Substitutions in a minibinder against a y4mF family transcriptional regulator

The target was a y4mF family transcriptional regulator from Lachnospiraceae, or possibly one domain of it.

Target sequence: MISTAKAIKKTREAQGMTQKELAERCGYTVTDIKEYELGEKEPKHINLMTIAGALGVTMYEMFERMEEIEEPENLNLDVIRNALSARKAIVETPLDKITVMAFEELIQYKETELTPNQINGMKKRQEKIDLMAIEYDNICEKYDKLYGKEQM

Starting binder: SEEKIALYRGQIEGLKLFLKYYKRMGKIYQANLNALKERLASPDIGPKEKEKVKAKIETVKGDMRYLARLAKGVQEELEETQRKLAAALA

Co-folded model of the target and the binder:
């Protein structure tokens, strides 16, 4: 979700600036800044550029804060697939392409997530491997005893 | 004056950045909406997830309407500033 009000407030607080200081730098009233940050007054985009300049940030930094991002409680396949679809829609740079590739790889790892039964099956296979390793060692020991004088 | 011309040109450049940003966001919201519609149509969707997906669709549609309003506002501001620049150059 896009929020100019939250972008102004979050950016001002990140810069450690009071509403009064921002108003003075913009040439606006403190009431104007309060109303912008509460969403009670919608600034024109020219006003947002003035505010960004007064905050000492680039327009790109302001854009980053205009998006409201809710952190999911967990990172499941549906969350990852939705993020992939959004990223594919806006691929422009080599970094964007790498990001899409990373999400595609992450989906593959998540699709191989093991159930408790699958984990138990892997543990049983490891136990068999361990037993085979012990048997191999026993065979090697018998071989050494049989030919020990040759191996001095 | 040269000061006003420089101001209007800077404003025009900034307004164009907002338009580019809103167009990029529009593609994202459309992609999210398409994915949600596909999930809603999936034969394996359960009743609880179906209601959650419907609610998310309405949220994305609301965000898209707001984005369209923001984009219209930027376009109007851009046209006004271009007129001011033209007047200052005459």
């Amino acid at each position: 979700m896009i929020s100019t009000a939250k972008a102004i407030k979050k950016t001002r607080e990140a810069q450690g600036m009071t509403q009064k200081e921002l108003a003075e730098r913009c040439g606006y009233t403190v009431t104007d800044i309060k109303e912008y940050e509460l969403g009670e007054k919608e600034p024109k985009h020219i006003n947002l550029m003035t505010i960004a300049g007064a905050l000492g940030v680039t327009m790109y930094e302001m854009f980053e804060r205009m998006e409201e991002i809710e952190e999911p409680e967990n990172l499941n396949l549906d969350v990852i697939r939705n993020a992939l679809s959004a990223r594919k829609a806006i691929v422009e740079t080599p970094l964007d392409k790498i990001t899409v590739m990373a999400f595609e790889e992450l989906i593959q790892y998540k699709e191989t997530e093991l159930t408790p039964n699958q984990i138990n099956g892997m543990k049983k296979r490891q136990e068999k491997i361990d037993l085979m390793a012990i048997e191999y060692d026993n065979i090697c020991e018998k071989y050494d005893k049989l030919y020990g004088k040759e191996q001095m | 004056s040269e000061e006003k011309i420089a101001l209007y040109r800077g404003q025009i450049e900034g307004l164009k950045l907002f338009l580019k940003y809103y167009k990029r966001m529009g593609k994202i919201y459309q992609a999210n909406l398409n994915a949600l519609k596909e999930r809603l149509a999936s034969p394996d969707i359960g009743p609880k997830e179906k209601e959650k997906v419907k609610a998310k669709i309405e949220t994305v549609k609301g965000d898209m309407r707001y984005l369209a309003r923001l984009a219209k506002g930027v376009q109007e501001e851009l046209e006004e500033t271009q007129r001011k620049l033209a007047a200052a150059l005459a």

All structures and changes in binding described here came from prediction, not from measurement.

Mutant 1. L15W/F18W/L70E was predicted to be harmful relative to the starting binder, the first parent. Binder W15 kept leucine's contacts with target I46 and M49 and added H45. Binder W18 stayed among target H45, L48, M49, M59, F63 and M66, gaining a hydrogen bond to the H45 backbone, and binder E70 also packed against that histidine. However, binder Q11, L17 and R24 lost their packing on target M49, F63 and I90 respectively, although R24 gained a salt bridge to target E67. The larger rings may have displaced the binder's first helix, but no substitution could be blamed individually.

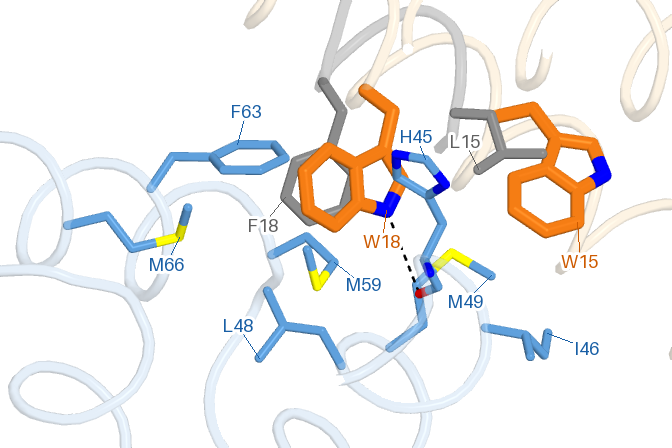
F18W and L15W near target H45, M49 and F63, with old side chains in gray, new ones in orange and target residues in blue. The close-ups each come from a single predicted structure, whose polar contacts are dashed; some don't hold up in repeat predictions, and the text doesn't count them.

Mutant 2. Y21Q was predicted to be harmless but no improvement, so the parent stayed. On the first helix, glutamine still lay against target F63 but lacked tyrosine's hydrogen bond to its backbone. New contacts may have compensated: binder D63 bonded to the backbone of target M1 and I2, and binder L67 packed against target I2.

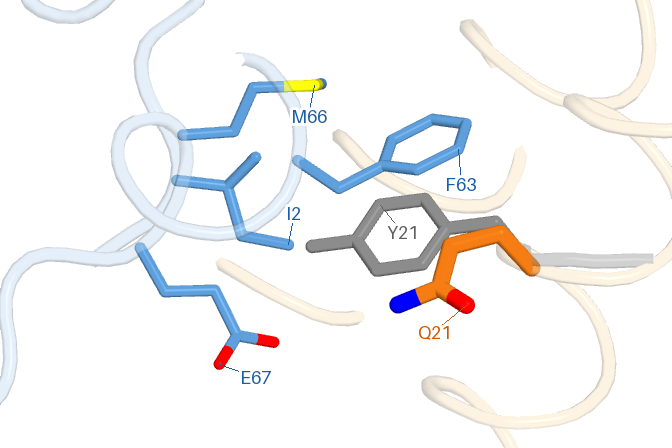
Y21Q beside target I2, F63, M66 and E67.

Mutant 3. L15F/K27G/L70F was expected to reduce affinity sharply. In the parent, L15 lay against target I46 and M49, K27 against target I90, and L70 only grazed target I2, E42 and H45. The mutant could not be placed reliably on the target. Crowding by the new rings and loosening of the helix by glycine were both possible causes.

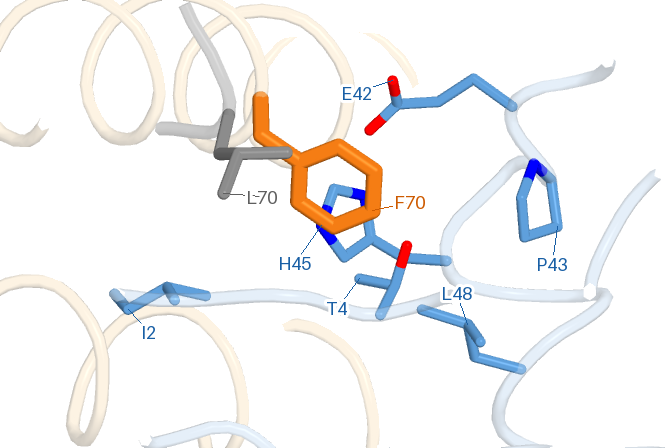
L70F overlaid on the parent's pose, near target I2, E42 and H45.

Mutant 4. V74Q was expected to hurt badly. The valine, on the binder's second helix, had rested against target H45, and with glutamine no dependable complex emerged. A longer, polar side chain may have been hard to accommodate beside this histidine, which binder F18, Y22 and E77 also contacted.

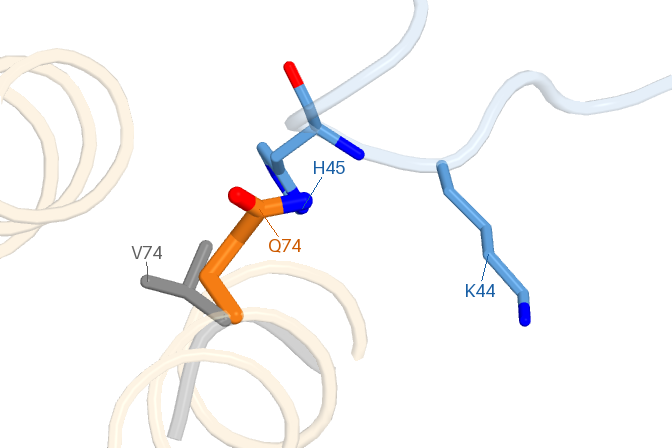
V74Q overlaid on the parent's pose, with target K44 and H45.

Mutant 5. I28W was predicted to be very harmful. Binder I28, on the first helix, had made a nonpolar contact with target I90. Tryptophan is also hydrophobic, so its size or shape was the likelier problem, though the mutant's placement was too uncertain to show this.

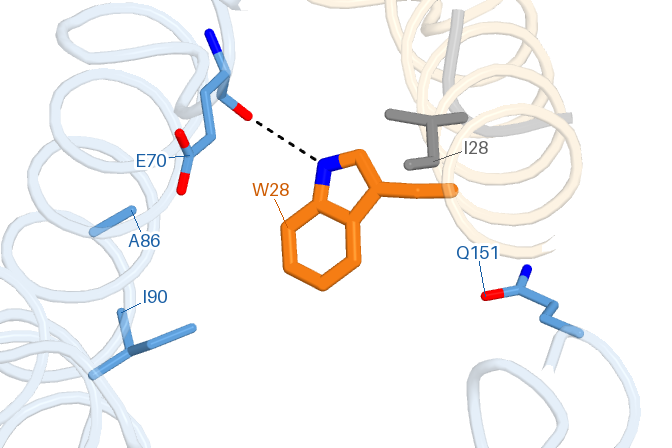
I28W with target E70, A86, I90 and Q151.

Mutant 6. V74A was expected to enhance affinity, and this mutant became the parent. Alanine preserved the contact with target H45, and binder L15 now reached that histidine too. Taken with V74Q, this suggested that a small side chain here let the surrounding binder residues settle around it. Alanine also suits a helix better than the beta-branched valine does.

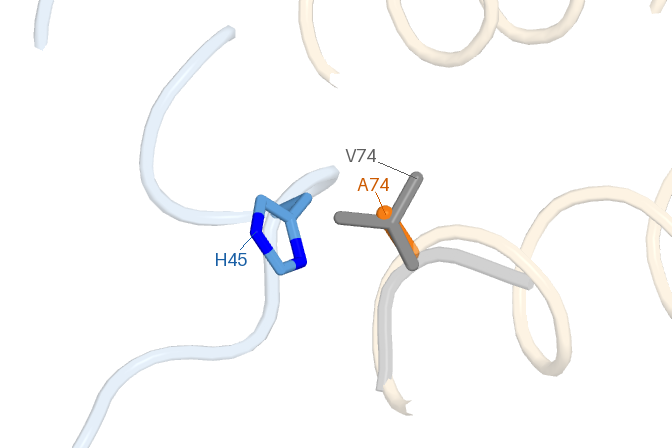
V74A next to target H45.

Mutant 7. Y21W/Y66K/L67A was predicted to be helpful, and all three substitutions joined V74A in the new parent. Binder W21 gave up tyrosine's hydrogen bond to the target F63 backbone but spread across target I2, F63 and M66. Binder K66 bonded to the backbone of target I2, whereas Y66 had packed against that residue and bonded to target E42. Position 67 only brushed target I2, before and after. Binder Y22 gained packing on the same isoleucine, while binder M25 and Y29 lost it. Broader nonpolar coverage by the indole was a plausible benefit, but the credit belonged to the set.

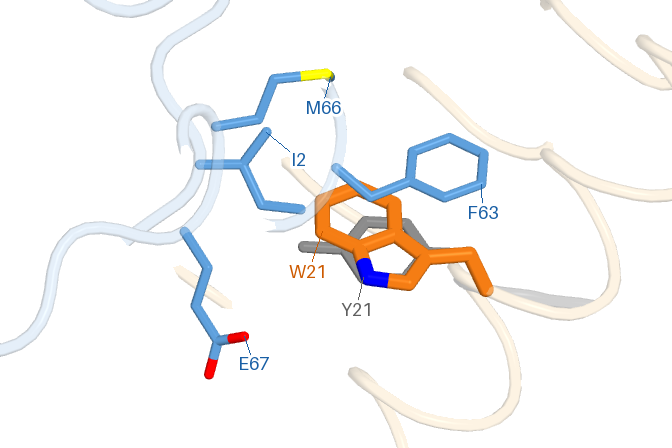
Y21W among target I2, F63, M66 and E67.

Mutant 8. W21F was expected to leave affinity about the same, and the parent kept its tryptophan. Phenylalanine covered target I2, F63 and M66 as well and added E67, while binder M25 regained contact with target I2. Either ring apparently served this patch.

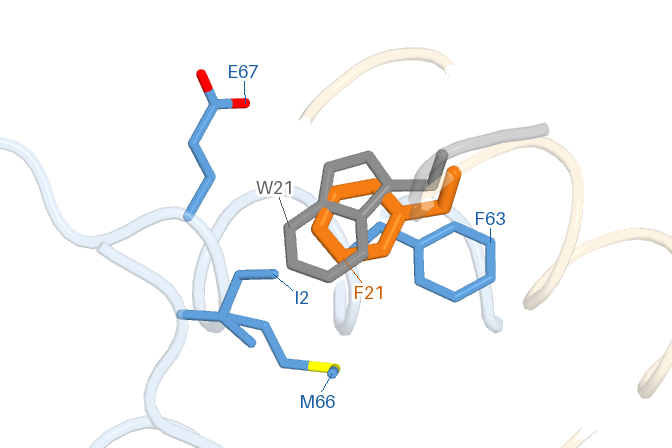
W21F with target I2, F63, M66 and E67.

Mutant 9. For Q11E/F18M/D63R, a large reduction in affinity was expected. The parent's Q11 touched target I46, its D63 touched target M1, and its F18 sat among target H45, L48, M49, M59 and F63. No trustworthy arrangement was found for the mutant. Exchanging a rigid ring for flexible methionine may have weakened this central packing, but the two charge changes could also have been responsible.

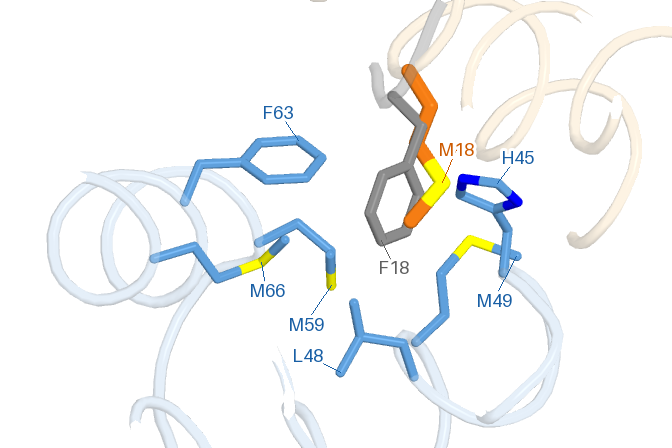
F18M among target H45, L48, M49, M59, F63 and M66.

Mutant 10. On its own, L15R was predicted to be highly harmful. Binder L15 had lain against target H45, I46 and M49, and the arginine mutant had no well-defined position on the target. This largely nonpolar surface probably offered too little in return for stripping water from a charged group.

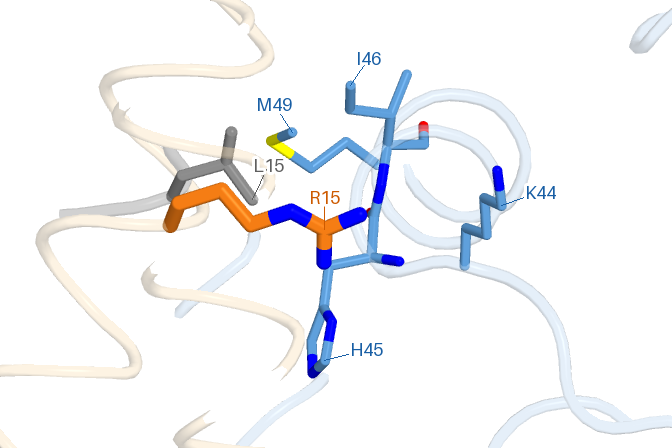
L15R overlaid on the parent's pose, near target K44, H45, I46 and M49.

Mutant 11. Y22F/N32T/G73L was expected to hurt severely. Binder Y22 had packed against target I2 and H45 and hydrogen-bonded to the latter, a bond that phenylalanine's side chain cannot make. Binder G73 had lain just at the edge of target H45, where leucine might not fit, and binder N32 had no consistent target contact. Without a reliable model of the complex, the cause remained open.

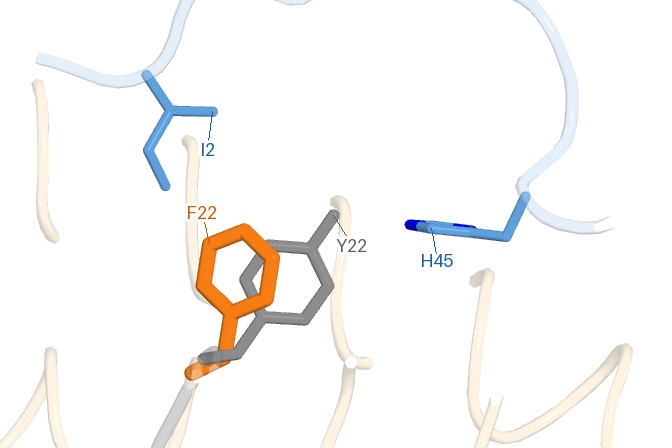
Y22F overlaid on the parent's pose, with target I2 and H45.

Mutant 12. F18Y was expected to reduce affinity. The ring stayed against target H45, L48, M59 and F63 but exchanged M49 for M66. Elsewhere, binder E49 came near the similarly charged target D78. Since only a hydroxyl had been added, the likely explanation was that this methionine-rich pocket accommodated a polar group poorly.

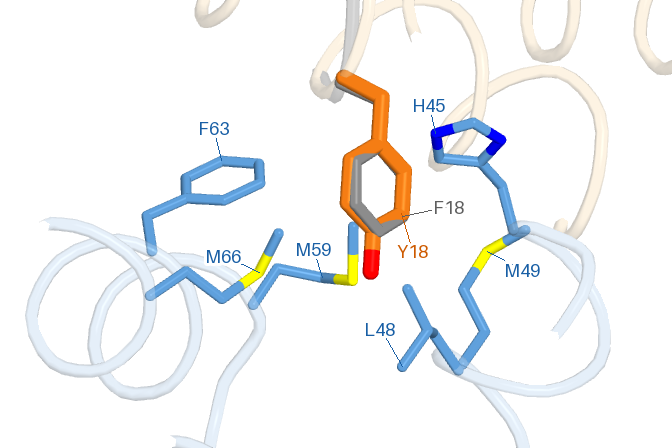
F18Y among target H45, L48, M49, M59, F63 and M66.

Mutant 13. L15F was predicted to be harmless, though without a gain to displace the parent. Phenylalanine met target H45, I46 and M49 just as leucine had. Set beside L15R, this suggested that the site accepted extra nonpolar bulk more readily than charge. It also pointed toward K27G or L70F as the trouble in mutant 3, although that mutant had a different parent.

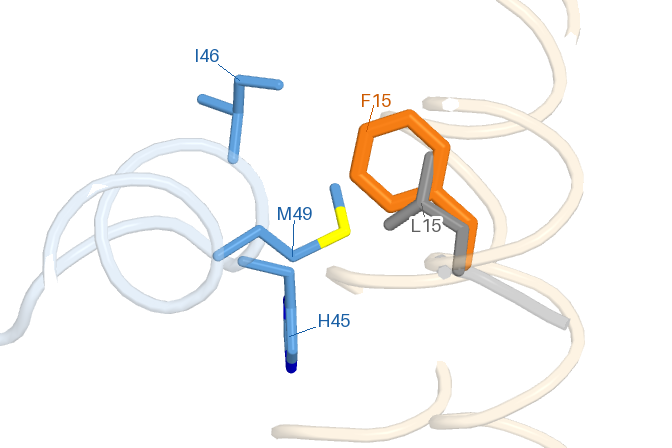
L15F beside target H45, I46 and M49.

Mutant 14. The combination Y22R/A31T/R69Y was predicted to be strongly harmful. It removed both the binder tyrosine that bonded to target H45 and the salt bridge from binder R69 to target E42. Binder A31 had only skimmed target S85, A86 and A89. Either lost interaction could have mattered, but the modelled complex was too uncertain to reveal what replaced them.

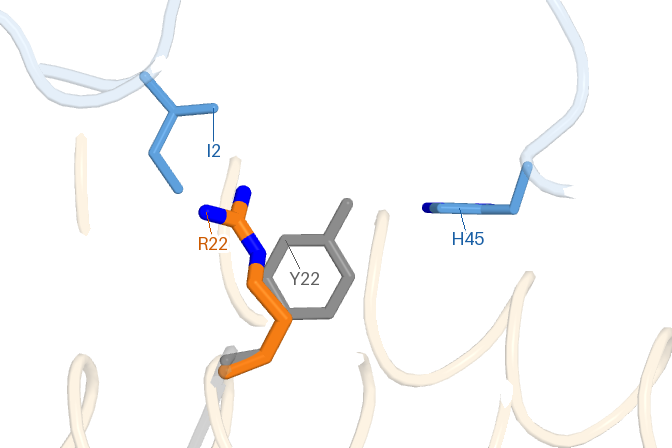
Y22R overlaid on the parent's pose, with target I2 and H45.

Mutant 15. With A31N/A67V/E77K, affinity was expected to fall steeply. The two alanines had made only glancing contacts, whereas binder E77 had packed against target K44 and H45 and hydrogen-bonded to the H45 side chain and the backbone of target H45 and I46. Lysine cannot accept hydrogen bonds as a carboxylate does, and it would bring positive charge near target K44. That made E77K the leading suspect, although it was not tested alone and the mutant gave no convincing complex.

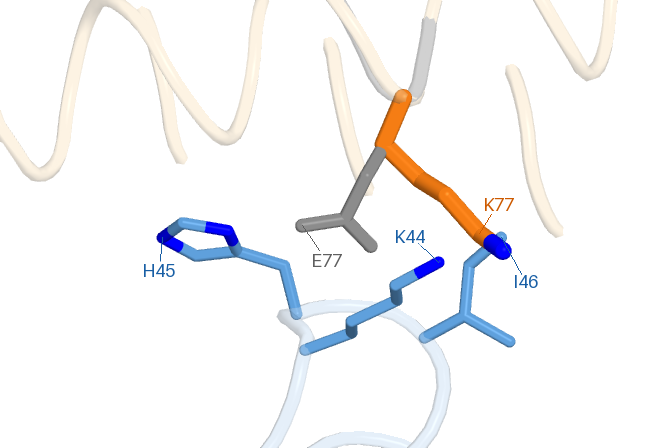
E77K overlaid on the parent's pose, near target K44, H45 and I46.

Mutant 16. G14V/L15M/L17V was expected to hurt greatly. Along the parent's first helix, G14 grazed target M49, L15 covered target H45, I46 and M49, and L17 lay against target Y60 and F63. The mutant's placement was unresolved. Valine might have been too large at position 14 or too short at 17, and the effect of methionine could not be separated.

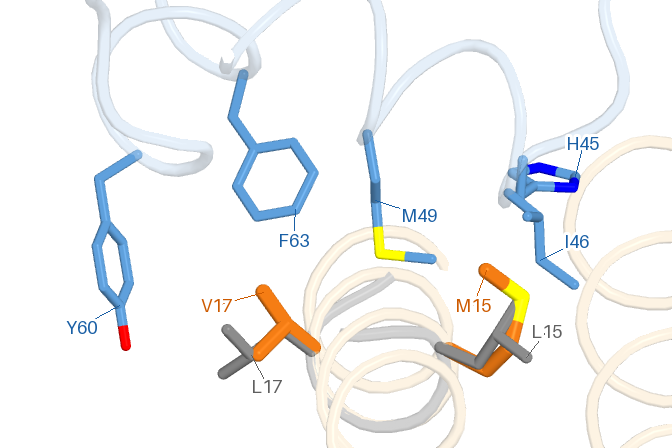
L15M and L17V overlaid on the parent's pose, near target I46, M49, Y60 and F63.

Mutant 17. Q11I/L17Y/F18L was predicted to be very harmful, and the parent was retained. The binder was modelled in a different location, with I11 against target A86 and R87, Y17 against target V79 and I80, and L18 against target A102 and F103. All three positions had left their former partners around target I46, M49 and F63. Losing the F18 ring may have loosened the original fit, but the other substitutions could have contributed.

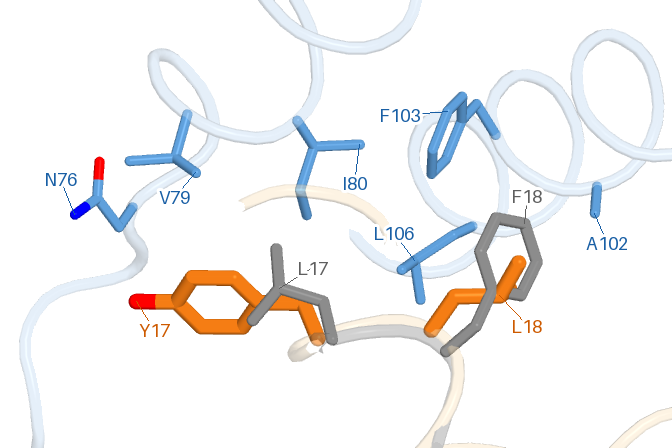
F18L and L17Y near target V79, I80, A102 and F103, with the parent overlaid on the mutant's pose.

The best design overall was mutant 7, which carried Y21W/Y66K/L67A/V74A. It was predicted to bind far better than the starting binder, and its interface was modelled with confidence.

Final binder: SEEKIALYRGQIEGLKLFLKWYKRMGKIYQANLNALKERLASPDIGPKEKEKVKAKIETVKGDMRKAARLAKGAQEELEETQRKLAAALA

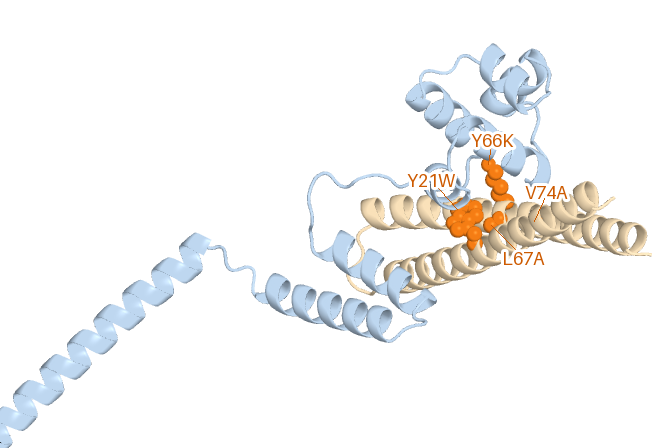
The whole final complex, with the target in pale blue, the binder in pale orange and side chains that differ from the start as orange spheres.

The predictions favored a binder that covered the target's nonpolar surface with its first helix and surrounded target H45 with two helices. Binder position 18 did best as phenylalanine, set among target H45, L48, M49, M59 and F63, where even an added hydroxyl was unfavorable. Binder position 15 accepted leucine or phenylalanine against target I46 and M49, but not arginine. Position 21 was more forgiving: tryptophan and phenylalanine served about equally over target I2, F63 and M66, and glutamine had matched tyrosine in the starting binder.

Next to target H45, the predictions favored a small alanine at binder position 74. The best design also kept Y22 and E77 as hydrogen-bond partners for that histidine, and R69 opposite target E42. These three binder residues were changed only in combinations, as were the favorable K66 and A67, so their individual worth remained an inference. The clearest things to avoid were positive charge at binder position 15, a polar ring tip at 18, a bulky tryptophan at 28 and a long polar side chain at 74.